# Fitting a helical minibinder to a pyrin domain

The target is a pyrin domain-containing protein from the fish group Percomorphaceae, and its site poses a chemical problem: an exposed tryptophan and a few aliphatic side chains lie among glutamates, lysines and other polar residues. A binder must cover the greasy surface while compensating the polar groups for the water they lose.

Target sequence: MATPKQVLFGTLEDLGKDDFKHFKWLLQQEEIVEGFPAIPKCRLEKANRMDTVDQMVQTYSMNAIKVTRMVLGEMKQNDLLEKLSNTISEPTENNKSRKFKTSPRDLH

Starting minibinder, 71 residues: SLTEEELAEMVVGYSDDEVQRLARRMAREIAREYERRYGKDEKRGRRVFLLAAFYYYQFFLDLREKARAAQ

Predicted complex (target, then binder):
């Protein structure tokens, strides 16, 4: 089972150089990470992809994947969003269906 | 209405933070004009602002590097 850090690192590795710069810049903007703290510039300015994953996990903990989705959505990275969803669902076929045990009614 | 040369002279001494503040200031003007033209929409206004801010940030950083290389 892939850890959150492994999942995030794979996602950031799929970003090209310019898209990675854009991703990091967005993490610093209060307007995109609403509901979560923005990561200060000093923590990101020289961060490579793994450093950035470390900062995200340290800052967002269990919400790191959710924040990644928010940023990728702003960047219109739909292929990566789909790939990320498939990665977190891959442990079993049943998790992929989403129409089984975690029905909308469980959210009441 | 500043020329590229005048902008270069302005930003050559800027820190990254000063470049970002300038870029965000320019982006606010773009977002204000977008809102005036197309009406208020919080989600689209934010998207316009963030796209413009990132564009101007990259633009002014590049302009600063070119200006410093020419000194």
């Amino acid at each position: 089972m892939a850890t959150p850090k492994q999942v995030l690192f794979g996602t950031l590795e799929d970003l090209g150089k310019d898209d990675f710069k854009h991703f990091k810049w967005l993490l610093q903007q209060e307007e995109i990470v609403e509901g979560f703290p923005a990561i200060p510039k000093c923590r990101l300015e020289k961060a490579n992809r793994m450093d950035t994953v470390d900062q995200m996990v340290q800052t967002y903990s269990m919400n790191a994947i959710k924040v990644t989705r928010m940023v990728l959505g702003e960047m219109k990275q739909n292929d990566l969003l789909e790939k990320l969803s498939n990665t977190i669902s891959e442990p079993t076929e049943n998790n992929k269906s989403r129409k089984f045990k975690t029905s909308p009614r469980d959210l009441h | 209405s500043l020329t590229e040369e005048e902008l270069a002279e302005m930003v050559v001494g800027y820190s990254d933070d000063e470049v970002q503040r300038l870029a965000r200031r320019m982006a606010r003007e773009i977002a204000r004009e977008y809102e005036r033209r197309y009406g208020k929409d919080e989600k689209r206004g934010r998207r316009v602002f963030l796209l413009a801010a990132f564009y101007y940030y990259q633009f002014f950083l590049d302009l600063r590097e070119k200006a410093r290389a020419a000194q």

All structures and changes in binding described here are computed rather than measured. Each mutant is compared with the parent sequence, meaning the best design so far.

## Helix 2, facing target Trp25, Gln29 and Glu31

The first mutant changes arginine 24 to valine. Binder Arg24, on helix 2, hydrogen-bonds to target Gln29 and forms a salt bridge with Glu31. The mutant is predicted to underperform the parent sequence and is dropped. No reliable bound arrangement emerges, probably because a short hydrocarbon can replace neither polar interaction.

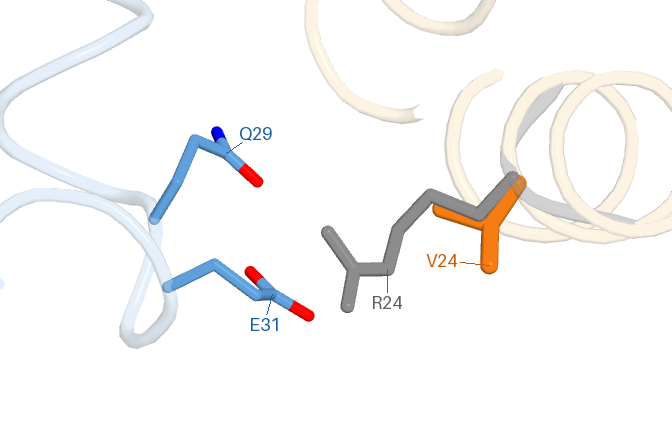
Arginine 24 to valine, overlaid on the parent's pose near target Gln29 and Glu31, with the old side chain gray, the new one orange and target residues blue. Throughout, dashed lines are the polar contacts of just the one model drawn; the description keeps to bonds found in a majority of the models.

One turn away, glutamine 20 to asparagine shortens a binder side chain that hydrogen-bonds to target Trp25. This mutant is expected to bind far more avidly, and it becomes the parent sequence. Asn20 keeps the bond while the binder shifts on the target, which suggests that the shorter amide lets the surfaces settle together better.

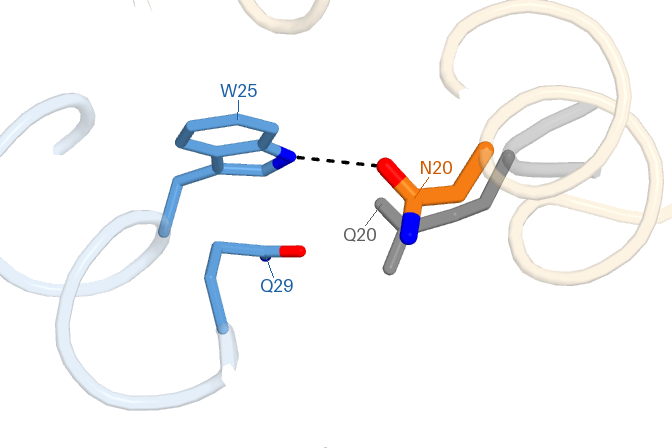
Glutamine 20 to asparagine, with target Trp25 and Gln29.

## The surface around target His22 and Trp25

The next mutant pairs aspartate 17 to glutamate, on helix 2, with phenylalanine 54 to tyrosine, on helix 3. Asp17 grazes target Lys41, while Phe54 rests against target His22 and Trp25. The modelled grip tightens, and both substitutions are carried forward. Glu17 has no lasting contact, whereas Tyr54 keeps the ring packing and adds a hydrogen bond to the His22 backbone. The hydroxyl is a plausible contributor, but neither substitution is tested alone.

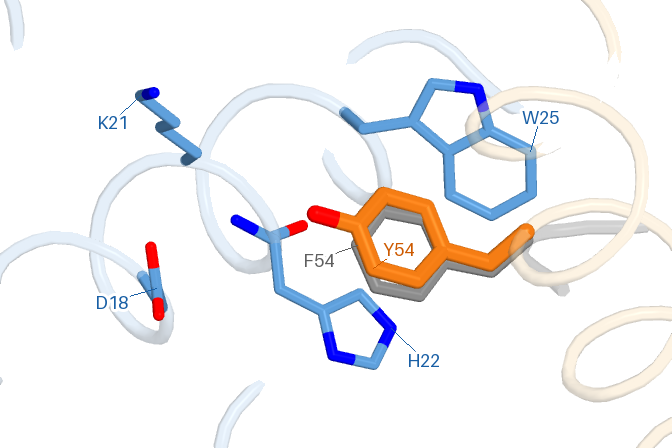
Phenylalanine 54 to tyrosine, with target Asp18, Lys21, His22 and Trp25.

Arginine 24 to tyrosine and tyrosine 54 to tryptophan together replace the binder's partner for target Gln29 and Glu31 and its ring against His22 and Trp25. In the prediction, this set falls far below the parent sequence. Tyr24 meets Trp25 and still bonds to Gln29, but the salt bridge is gone. Trp54 lies against target Lys21, His22 and Trp25 and bonds to His22. The binder shifts, and its Leu50 leaves Gln29. Lost charge, added bulk or both could be responsible.

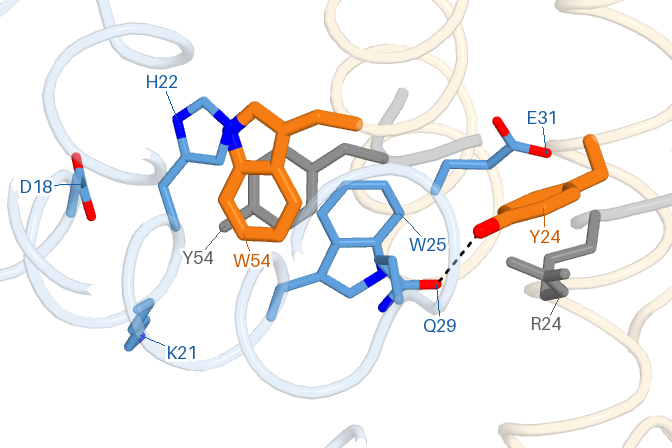
Tyrosine 54 to tryptophan and arginine 24 to tyrosine, with target Lys21, His22, Trp25, Gln29 and Glu31.

Another mutant combines asparagine 20 to valine with arginine 46 to lysine. Asn20 bonds to target Trp25, and Arg46, on helix 3, leans on target Glu31 and pairs with Glu34. Versus the parent sequence, this is predicted to be a much weaker binder, and it cannot be placed with confidence. Valine lacks the amide, and lysine has less reach than arginine, so either may contribute.

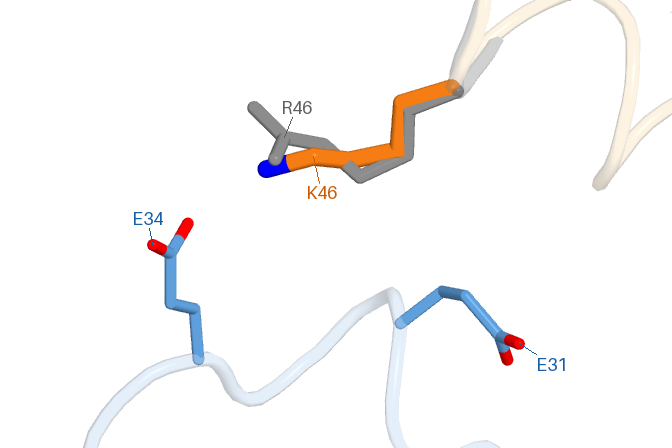
Arginine 46 to lysine, overlaid on the parent's pose near target Glu31 and Glu34.

Leucine 50 to arginine and alanine 53 to phenylalanine alter the middle of helix 3. Leu50 nestles among target Trp25, Leu26, Gln29, Glu31, Ile32 and Glu74, and Ala53 sits against Trp25. When you put both into the binder, computed affinity falls sharply, and no convincing complex forms. Burying a charge and forcing a ring into a methyl group's space are both plausible causes.

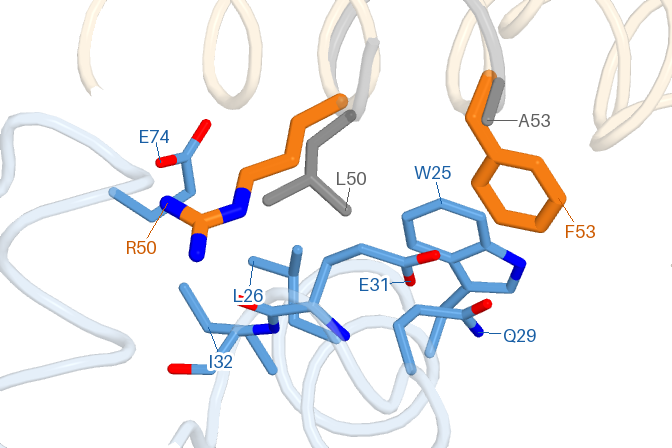
Leucine 50 to arginine and alanine 53 to phenylalanine, overlaid on the parent's pose among target Trp25, Leu26, Gln29, Glu31, Ile32 and Glu74.

## The charged rim

Glutamate 17 to aspartate restores a starting residue, here alongside alanine 67 to lysine on helix 3. Neither parent residue holds a steady target contact. The mutant is predicted to perform much like the parent sequence, which therefore keeps Glu17 and Ala67. Asp17 only brushes target Lys41 and Lys67 finds no partner, consistent with both being peripheral.

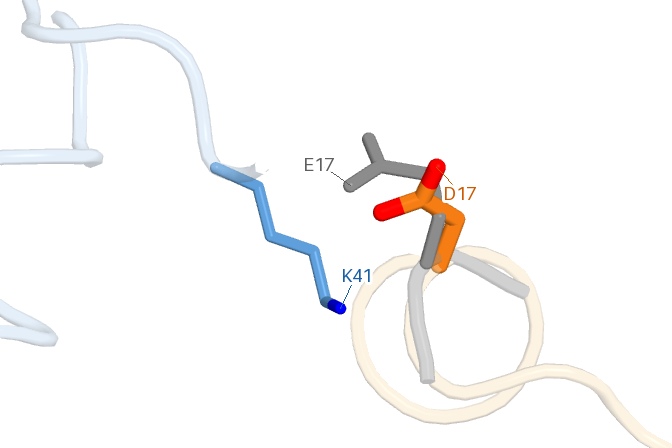
Glutamate 17 to aspartate, with target Lys41.

Phenylalanine 49 to valine replaces a helix 3 ring that lies against target Glu31. This mutant is expected to bind far less avidly than the parent sequence. Val49 makes no lasting contact, and the binder docks differently. Glutamate has methylene groups as well as a charge, and a ring covering them may help set the binder's orientation.

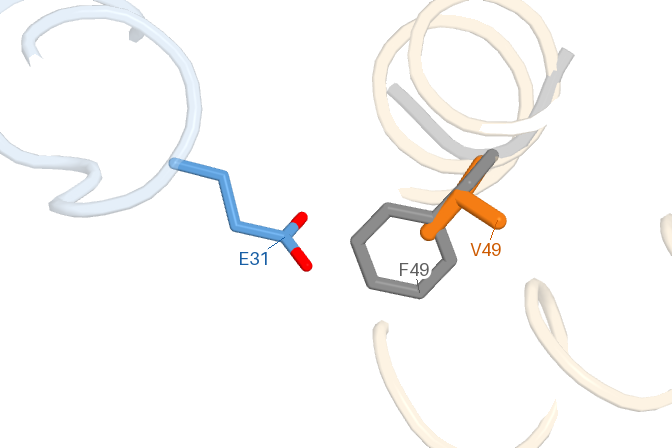
Phenylalanine 49 to valine near target Glu31, with the parent overlaid on the mutant's pose.

Arginine 47 to aspartate reverses a charge on helix 3. Arg47 forms a salt bridge with target Glu74 and bonds to its backbone, but also presses against the like-charged target Lys76. The modelled grip stays about as it was, and Arg47 is retained. Asp47 pairs with Lys76 while sitting near Glu74, and binder Lys43 now approaches Lys76. Either charge at position 47 apparently buys an attraction at the price of a repulsion.

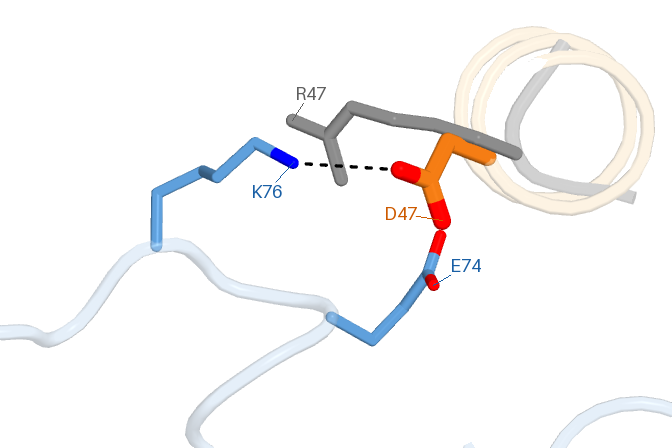
Arginine 47 to aspartate, with target Glu74 and Lys76.

Arginine 24 to asparagine puts a neutral amide where the binder reaches toward target Gln29 and Glu31. Its predicted standing is far below the parent sequence, with no trustworthy bound structure. Taken with valine and tyrosine here, this suggests that hydrogen bonding alone is insufficient and that arginine's length and charge matter.

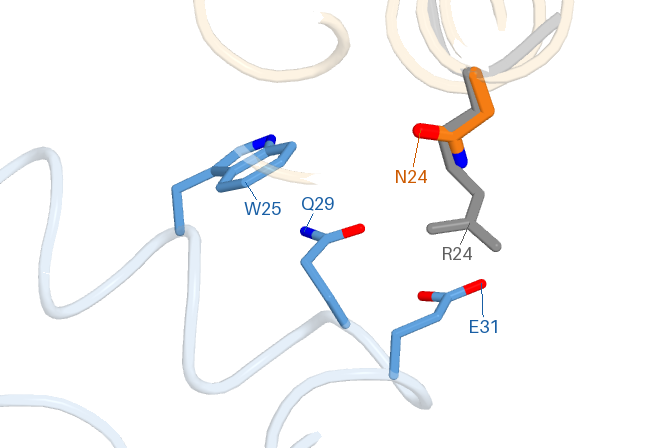
Arginine 24 to asparagine, overlaid on the parent's pose near target Trp25, Gln29 and Glu31.

## The scaffold and the flanks of target Trp25

Aspartate 41 to glycine, in a binder loop, comes with glutamine 58 to leucine on helix 3. Neither original residue steadily touches the target. Versus the parent sequence, the mutant is computed to be much the weaker binder. It docks differently, although the new residues make no steady contact either. Their contacts do not explain the result; an effect on the binder's own shape is one possibility.

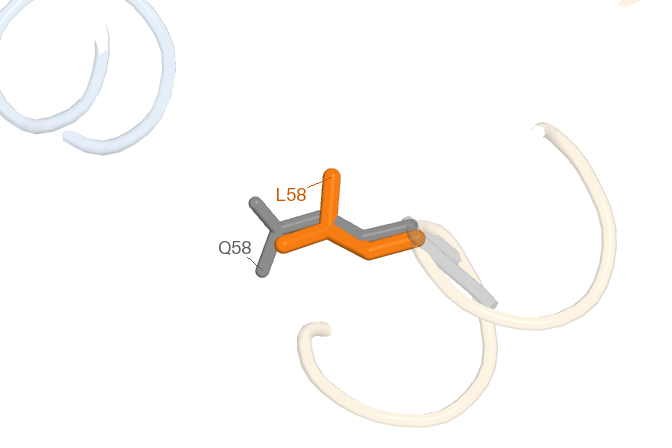
Glutamine 58 to leucine, with the parent overlaid on the mutant's pose.

Tyrosine 57 to glutamate replaces a helix 3 ring that rests on target Trp25. With this substitution, predicted affinity drops steeply, and the binder has no dependable placement. A carboxylate prefers water and is probably a poor cover for the broad indole ring.

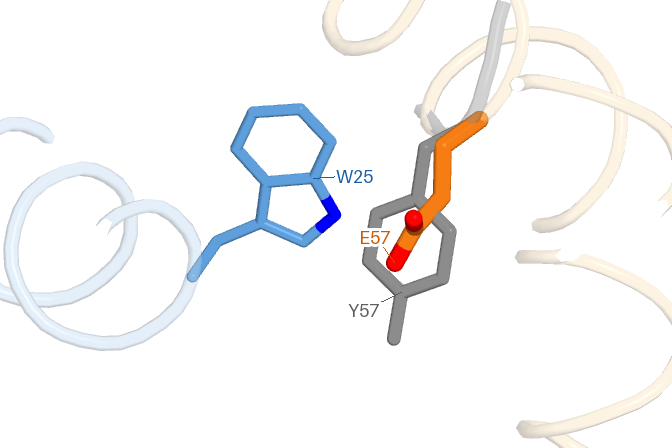
Tyrosine 57 to glutamate, overlaid on the parent's pose near target Trp25.

Asparagine 20 to histidine exchanges the binder amide bonded to target Trp25 for a polar ring. The mutant is predicted to underperform the parent sequence by a wide margin. His20 touches Trp25 but directs its hydrogen bond to target Gln29, suggesting that the partner and geometry of this bond matter.

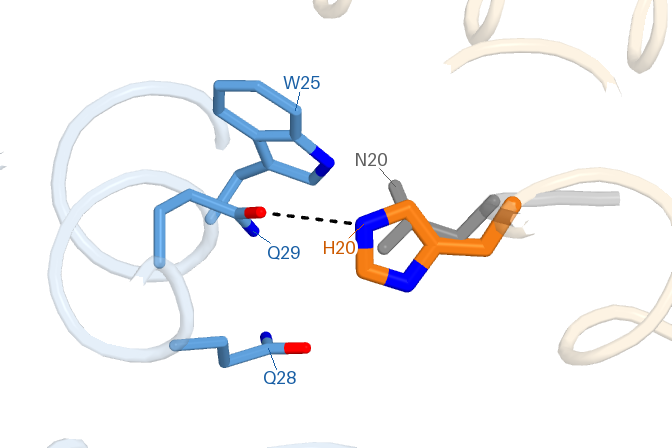
Asparagine 20 to histidine, with target Trp25, Gln28 and Gln29.

## Target Glu74 and Lys76, and the binder's periphery

Arginine 47 to histidine returns to the binder residue that pairs with target Glu74 and lies against Lys76. This mutant is expected to bind more avidly, and it becomes the parent sequence. His47 hydrogen-bonds to Glu74 and fits against it. A largely neutral ring can probably engage the glutamate without repelling the lysine.

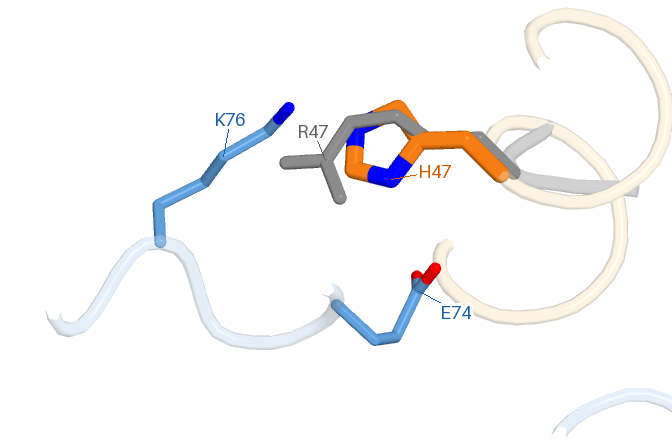
Arginine 47 to histidine, with target Glu74 and Lys76.

The binder is next altered by glycine 13 to aspartate, at a loop position with no steady target contact. Its modelled grip is essentially unchanged, and Gly13 stays. Asp13 also finds no partner, so its charge presumably remains in water.

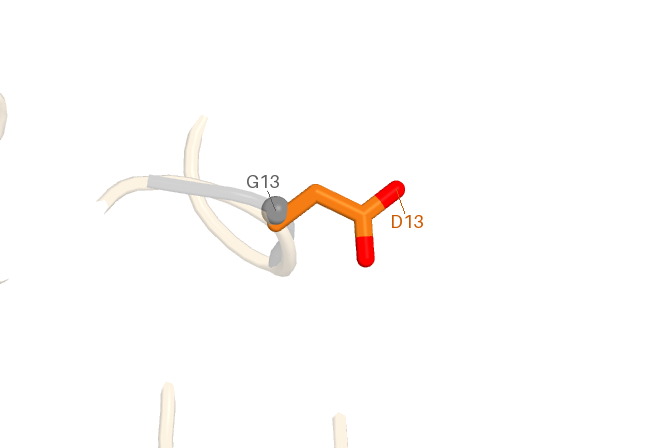
Glycine 13 to aspartate in the binder.

Valine 19 to isoleucine enlarges a helix 2 residue that does not consistently meet the target. In the prediction it roughly matches the parent sequence, and it is not adopted. Ile19 gains no lasting contact, and the extra carbon seems to be tolerated.

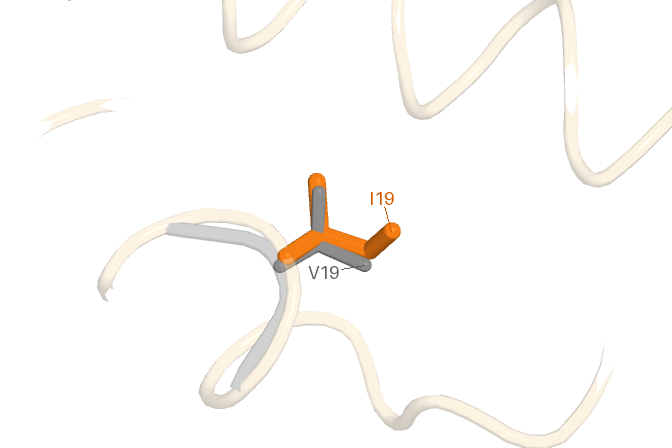
Valine 19 to isoleucine in the binder.

Histidine 47 to asparagine replaces the binder ring that touches and bonds to target Glu74. Versus the parent sequence, this is predicted to be the weaker binder. Asn47 bonds to both the side chain and backbone of Glu74, and binder Arg46 gains a salt bridge to it. These additions apparently fail to make up for the ring's packing.

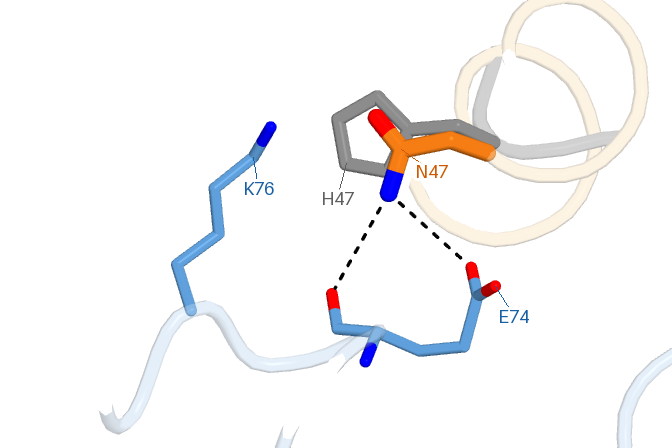
Histidine 47 to asparagine, with target Glu74 and Lys76.

## The interface as a whole

The best design carries aspartate 17 to glutamate, glutamine 20 to asparagine, arginine 47 to histidine and phenylalanine 54 to tyrosine. It is predicted to bind far better than the start, with a confidently modelled interface.

Final sequence: SLTEEELAEMVVGYSDEEVNRLARRMAREIAREYERRYGKDEKRGRHVFLLAAYYYYQFFLDLREKARAAQ

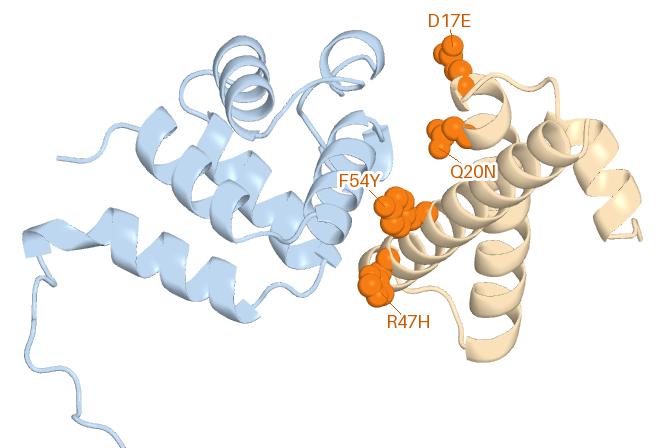
The final complex, with the target pale blue, the binder pale orange and side chains that differ from the start as orange spheres.

The predictions favor a binder that covers target Trp25 with Leu50, a small Ala53 and aromatic rings at 54 and 57, while the short amide of Asn20 hydrogen-bonds to it. Tyrosine at 54 also reaches the target His22 backbone, though its benefit is not isolated. Around this center, they favor the long, positive Arg24 toward target Gln29 and Glu31, the Phe49 ring against Glu31, and histidine at 47 beside target Glu74. Binder Asp16 and Arg46 keep salt bridges to target Lys41 and Glu34, respectively, but their individual worth is untested.

The predictions argue against shortening or neutralizing binder position 24, shrinking 49, placing histidine at 20 or putting an acid at 57. Paired substitutions also suggest caution with charge at 50, bulk at 53 or 54, and changes at 41 and 58, even though those last positions make no steady contact with the target.